Redesigning a nanobody against a Dyadobacter META domain

A protein surface rich in glycine offers a binder few side chains to grip and a good deal of exposed backbone. That was the problem at this site on a META domain-containing protein from Dyadobacter, where a strand ending in three glycines lay between another strand and a largely nonpolar stretch of helix.

Target sequence: MLTLALANLSCRQEASLQRDLELTGSWKLESIVEDNVQMPATNNQLVTSMVFKDKGELEARTASNFISGYYETGQQNTMQIAGGGTQRTETAWGERFINALPAIDHYELKPDRLILYYQNTNQLIFSRMIQ

Starting nanobody (VHH): QVQLVETGGGLVQTGGSLRLSCKASGRTGGIWAMGWFRQAPGKERDFVAKIEWIDGTTTYADSVKGRFTISRDNASNMVYLLMNNLKPEDTAVYYCAAIRWSMGDSVSPEDYDYWGQGTQVTVSS

The two are predicted to dock like this:
């Protein structure tokens, strides 16, 4: 009973961790930390998202703009992004997000959380989007 | 860093055609788009054409639309500019350029991070 239950739970946890530890997929921006100030997304800002694809392509969006590009990852969770997009007028939130992308240098990946770091300790904090 | 080397410039008659090539080398995984600018004597560098590296979207200056075609070969890290129906006002040094990050149309030289040495194109009457 206990052995079967632990094995069952371990298999589900491993499959969930494998899926959640994968960088690929869709991520919703939950907050920005800039100069040690955390700015959580408001309802209008929750559309801000990124999609990391299998072959190093990425897409990102704000309420106003689309971004296309690609990413490379390396040792110790380093990351570099190249890309571009539309130039429609942005809110301060969207502008912070877009300006952060070329400055990203590493990431931290947890089961349901992705953190992209830029300009020292600034952070873009994401949750994984379901479906 | 990225190095860009242009080839294919030369002398051509009005109405003629020429194909410029640009080879990218070095850390080319950081290139988002590549393009061509041109500079006539006494003038500033003017945008000619751009191609986005992943999806192949092209942008052209109005003065060359319908006559010039930009294309890419990702396997060889090459970008080409096919110039048809050349006119004397197309005479310039042509520069290959590349972008790592840029929002908008990327038609200004300030948007480009890497530059080639240039190749002379001269169109005679």
């Amino acid at each position: 009973m206990l052995t079967l239950a632990l094995a069952n739970l371990s298999c589900r946890q491993e499959a969930s961790l494998q899926r959640d530890l994968e960088l690929t997929g869709s991520w919703k921006l939950e907050s920005i930390v800039e100069d040690n100030v955390q700015m959580p997304a408001t309802n209008n800002q929750l559309v801000t998202s990124m999609v990391f694809k299998d072959k190093g392509e990425l897409e990102a969006r704000t309420a106003s703009n689309f971004i296309s590009g690609y990413y490379e990852t390396g040792q110790q969770n380093t990351m570099q992004i190249a890309g571009g997009g539309t130039q429609r007028t942005e809110t301060a939130w969207g502008e912070r997000f877009i300006n952060a992308l070329p400055a990203i240098d590493h990431y931290e990946l947890k089961p349901d959380r992705l953190i992209l770091y830029y300009q020292n300790t600034n952070q873009l904090i994401f949750s994984r989007m379901i479906q | 860093q990225v190095q860009l080397v242009e080839t294919g410039g030369g002398l051509v008659q009005t109405g003629g055609s020429l194909r410029l090539s640009c080879k990218a080398s070095g850390r080319t995984g950081g290139i988002w788009a590549m393009g061509w600018f041109r500079q006539a004597p006494g003038k500033e560098r003017d945008f000619v054409a751009k191609i986005e590296w992943i999806d192949g979207t092209t942008t052209y200056a109005d003065s060359v639309k319908g006559r010039f075609t930009i294309s890419r070969d990702n396997a060889s890290n090459m970008v080409y500019l096919l110039m048809n129906n050349l006119k004397p006002e197309d005479t310039a040094v042509y520069y290959c350029a590349a972008i790592r990050w840029s929002m908008g149309d990327s038609v200004s030289p300030e948007d480009y991070d890497y530059w080639g040495q240039g190749t002379q194109v001269t169109v005679s009457s």

Nothing was measured in a laboratory: all structures and outcomes were computed. Residues are numbered sequentially along each chain, without an antibody numbering scheme.

At the start, the binder's third binding loop, CDR3, ran along the glycine-rich strand. Its R100 and S102 formed backbone hydrogen bonds with target G83, and its G104 did so with target G85, while its W101 and M103 reached toward the helix. The binder's R27 and W32 in CDR1 and I54 in CDR2 completed the interface. Each design was compared with the working design, meaning the best found so far.

1. The S102->G/G104->K variant was predicted to bind the target far worse. Both original CDR3 residues had paired with the target backbone, and the variant could not be placed reliably. Glycine may have loosened the loop, or lysine may have crowded the approach to target G85.

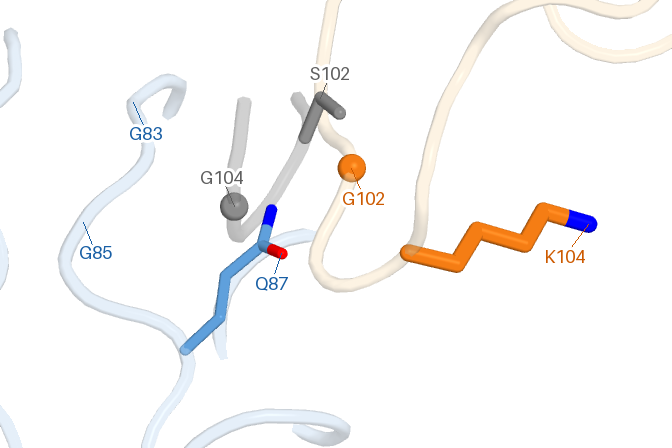
S102->G/G104->K beside target G83, G85 and Q87, with old side chains in gray, new ones in orange and target residues in blue. These views use one predicted model apiece and draw its polar contacts as dashes; the text follows the consensus of the predictions, so the two can differ.

2. Per the model, I31->M/G104->A impaired recognition of the target. Binder I31, in CDR1, had made no lasting contact, whereas G104 had bonded to target G85. The variant's position was uncertain, but one reading is that even a methyl group at 104 disturbed the backbone pairing.

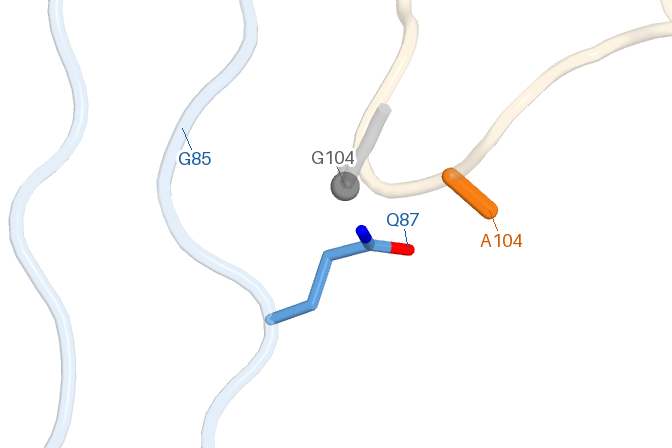
G104->A beside target G85 and Q87.

3. I31->T/M103->F was classed as strongly reducing predicted affinity. Binder M103 had lain against target I67, G84, G85 and I98, and no dependable complex emerged for the variant. A rigid ring might fit that space less readily than flexible methionine, although the threonine could also have contributed.

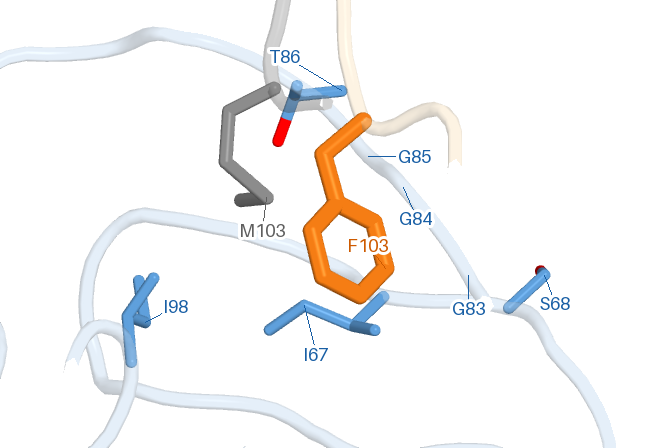
M103->F overlaid on the earlier design's pose, near target I67, G84, G85 and I98.

4. When introduced into this binder, R27->N/M103->T greatly impaired modelled binding. Binder R27 had hydrogen-bonded to target Q80, and M103 had reached target I67 and I98. Both replacements were shorter and may have fallen short of these partners, though the new complex was too uncertain to show it.

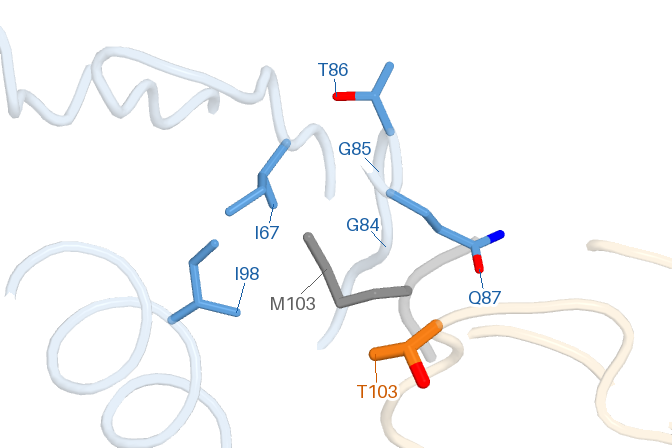
M103->T near target I67, G84, G85 and I98.

5. Against the target, G30->R/V107->R was predicted to perform on par with the working design. In CDR1, G30 had only grazed target A82, while R30 formed a salt bridge with target E72 and rested against Q80. Binder position 107 made no consistent contact either way. The new contacts brought no evident benefit, perhaps because exposed charges are already well satisfied by water, and the pair was not kept.

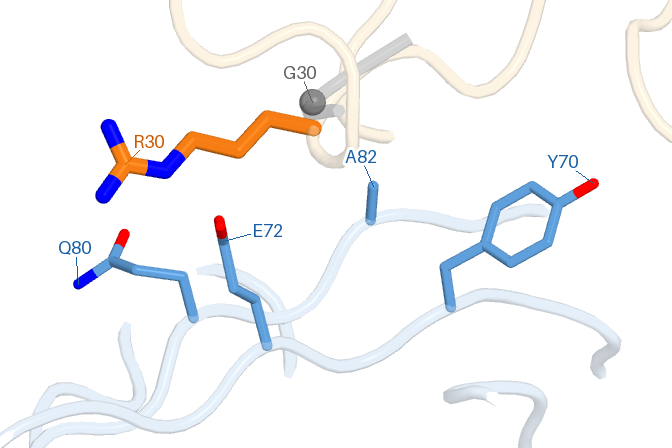
G30->R near target Y70, E72, Q80 and A82.

6. With R100->Y/W101->S, the binder was expected to hold the target far less well. Its R100 had hydrogen-bonded to the backbone of target I81 and P102, and its W101 had spanned the gap between strand and helix. The variant had no convincing placement. Serine presumably left that nonpolar gap empty, and tyrosine may have been unable to reproduce the hydrogen bonds.

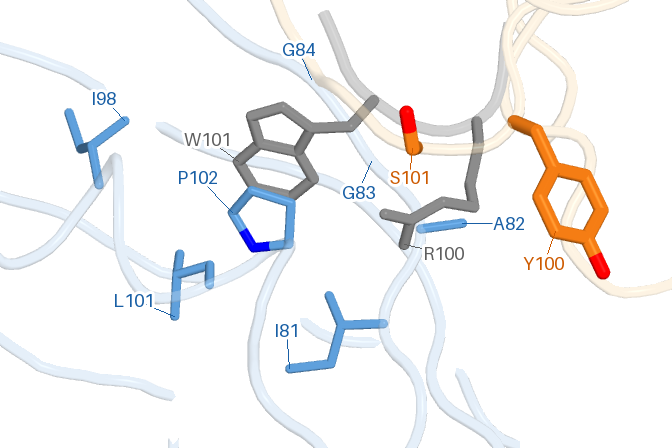
R100->Y/W101->S overlaid on the earlier design's pose, near target I81, G83, L101 and P102.

7. According to the model, I31->M/I54->L left recognition about the same. Binder M31 merely brushed target Y70 and A82, and L54 kept isoleucine's contacts with target E57 and Y70 while losing G69. The tolerance of M31 here pointed to G104->A as the likelier problem in design 2. The starting sequence remained the working design.

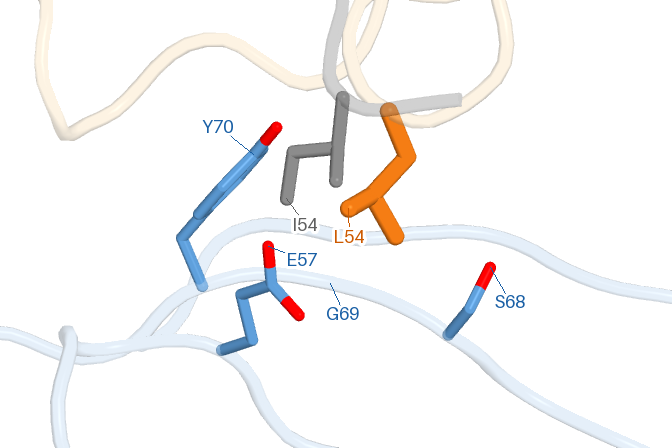
I54->L near target E57, G69 and Y70.

8. I54->H/W101->F was computed to enhance affinity. Binder F101 retained most of tryptophan's partners, exchanging target A82 for I67, while H54 rested on target Y70 alone. Binder W32 also gained contact with target Y70, and M103 with target N65. The smaller ring may have seated better between strand and helix, but neither substitution was tested alone. Both entered the working design.

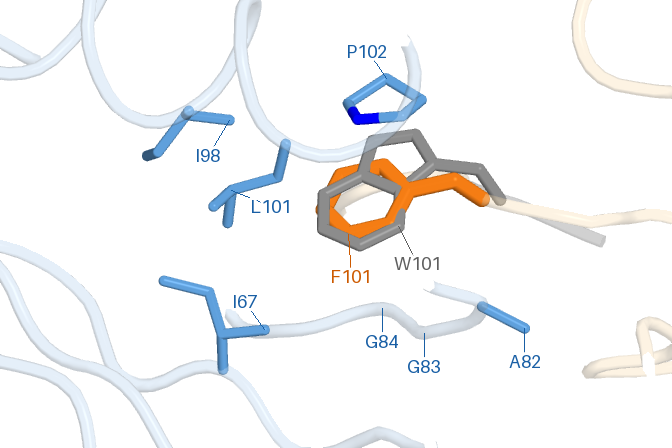
W101->F near target I67, G83, L101 and P102.

9. Introducing R100->F/F101->Y sharply weakened predicted binding, leaving no trustworthy arrangement of the complex. Phenylalanine had no side-chain donor to replace arginine's hydrogen bonds to target I81 and P102. Tyrosine also brought a hydroxyl to a position surrounded by nonpolar side chains, so either change could have been costly.

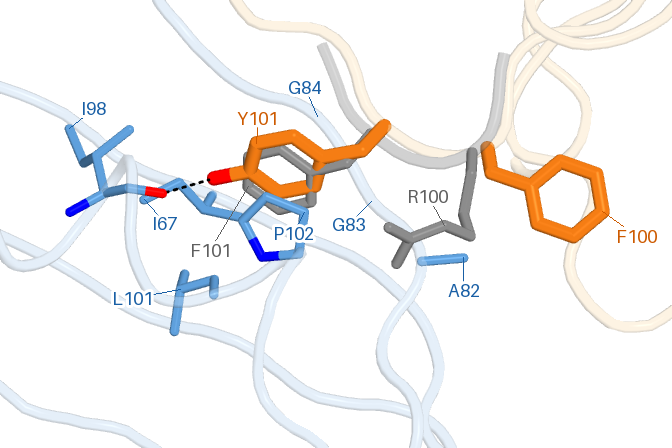
R100->F/F101->Y near target I67, A82, L101 and P102.

10. G30->M/S102->R outperformed the working design in the predictions. Where glycine had hardly reached the target, M30 lay across two strands, touching target Y70, Y71, E72, Q80, I81 and A82. Binder R102 preserved the backbone bond to target G83, and F101 gained contact with target A82. Methionine's broad packing seemed the likelier source of the gain, though its effect was not isolated. Both substitutions were carried forward.

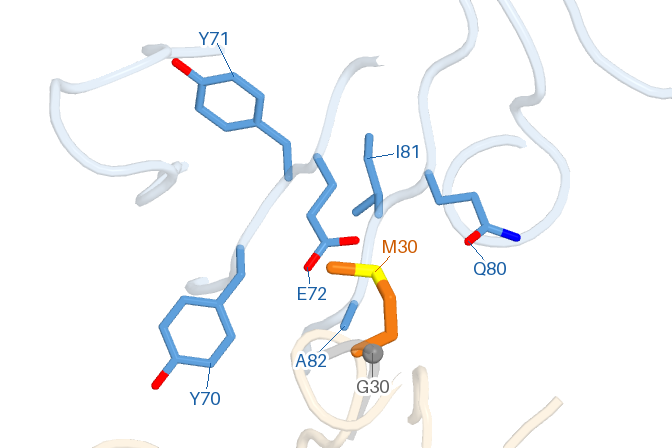
G30->M near target Y70, E72, Q80 and A82.

11. The W53->L/R100->Q variant was predicted to bind better. Binder Q100 kept the hydrogen bonds to the backbone of target I81, G83 and P102, though it no longer packed against P102. This suggested that a neutral amide could serve there without a positive charge. In CDR2, L53 just skimmed target Y70, where W53 had made no stable contact. These small differences did not clearly explain the gain, and both substitutions joined the working design.

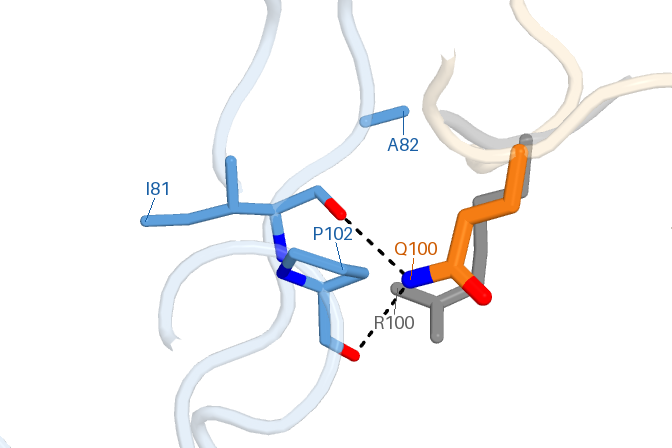
R100->Q near target I81, A82 and P102.

12. In the model, F101->S/G104->A severely impaired recognition. The variant lacked the ring that had bridged target I67, I81, L101 and P102, and it could not be positioned with confidence. Lost nonpolar packing and disturbed pairing with target G85 were both plausible causes, echoing designs 6 and 2.

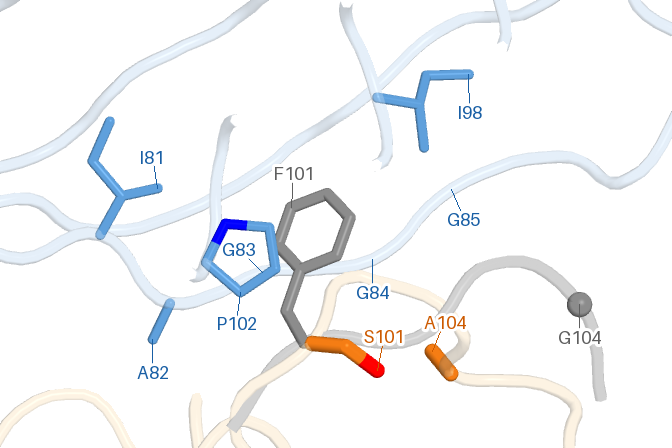
F101->S/G104->A overlaid on the earlier design's pose, near target I81, G83, G85 and P102.

13. W32->Q/R102->Y came out as strongly affinity-reducing in the calculation. Binder W32 had covered target S68, G69, Y70, G83 and G84, whereas Q32 touched only G83. Binder Y102 kept its backbone bond, but R27 lost its salt bridge to target E72 and hydrogen bond to Q80, and M30 lost target Y70. A broad ring suits flat, glycine-rich surfaces, so its removal may have unsettled CDR1 as a whole.

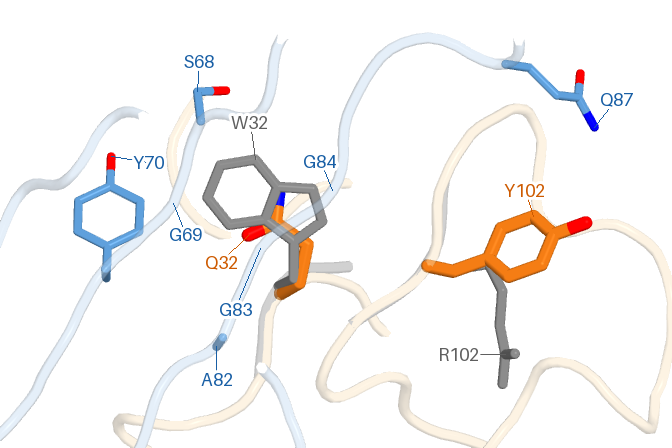
W32->Q/R102->Y near target S68, G69, Y70, G83 and G84.

14. Placed in the working design, F101->Y/G104->R greatly reduced modelled binding. Binder Y101 gained packing and a hydrogen bond at target I98 but gave up I67, I81 and A82. R104 lost the backbone bond to target G85, and M103 lost contact with target G84. The new hydrogen bond apparently could not compensate for a poorer fit along the strand.

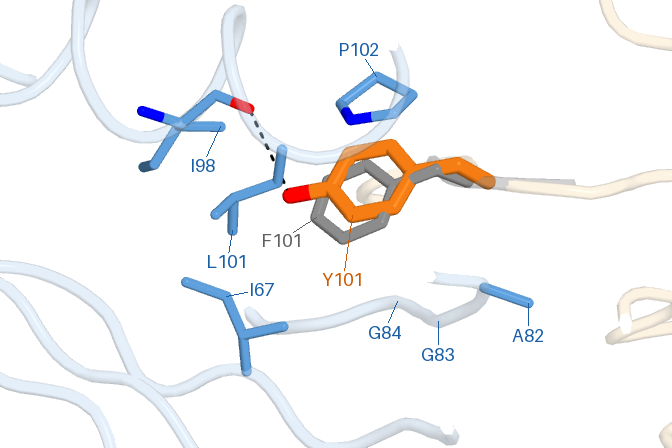
F101->Y near target I67, I98, L101 and P102.

15. M30->Y/Q100->R was predicted to perform far worse than the working design. Binder Y30 retained only target Q80 from methionine's broad footprint, while R27 lost its hydrogen bond to Q80 and M103 lost target N65. Binder R100 made the same hydrogen bonds as glutamine. Poor accommodation of the rigid tyrosine seemed the likelier cause, although restoring arginine may have added to the loss.

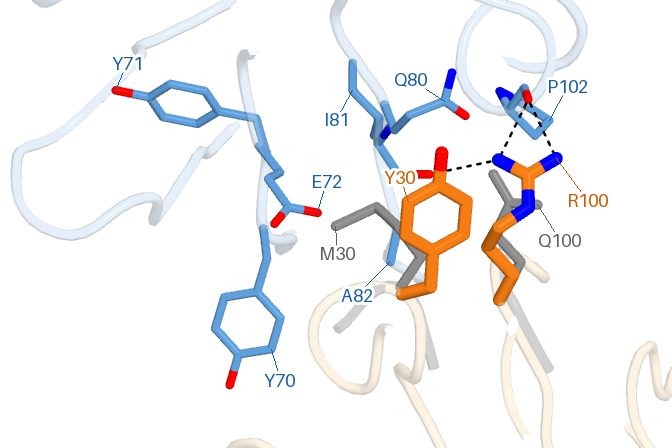
M30->Y/Q100->R near target Y70, E72, Q80, I81 and P102.

Design 11 was the best overall, carrying G30->M/W53->L/I54->H/R100->Q/W101->F/S102->R. It was predicted to bind far better than the starting nanobody, with a confidently modelled interface.

Final sequence: QVQLVETGGGLVQTGGSLRLSCKASGRTGMIWAMGWFRQAPGKERDFVAKIELHDGTTTYADSVKGRFTISRDNASNMVYLLMNNLKPEDTAVYYCAAIQFRMGDSVSPEDYDYWGQGTQVTVSS

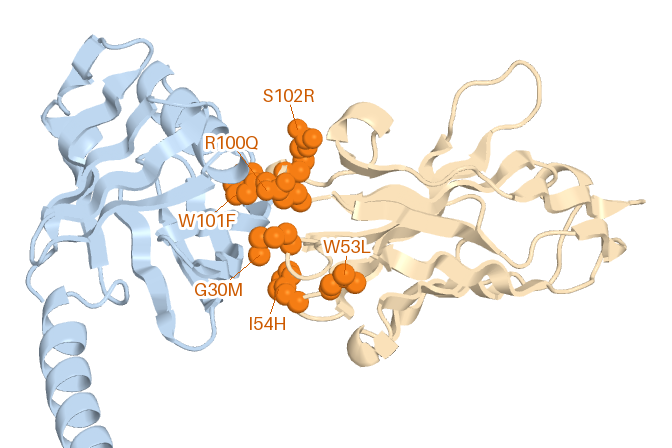
The final complex, with the target in pale blue, the binder in pale orange and side chains that differ from the start as orange spheres.

The predictions favored a CDR3 that paired with the target's exposed backbone, joining binder positions 100 and 102 to target G83 and position 104 to target G85. Position 100 suited a flexible hydrogen-bond donor such as glutamine, while 102 accepted serine or arginine. The nonpolar space beside the helix suited phenylalanine at binder position 101 and methionine at 103. Across the strands, the favored binder supplied a flexible nonpolar M30, a broad aromatic W32, an R27 reaching target E72 and Q80, and an H54 against target Y70.

Because substitutions came in pairs, individual preferences remain inferences. Within that limit, the predictions argued against any side chain at binder position 104, aromatic rings at 30, 100 or 103, serine or tyrosine at 101, threonine at 103, and loss of the ring at 32. Added salt bridges or hydrogen bonds did not ensure a predicted gain, and every improved design kept both the backbone pairing and close nonpolar packing.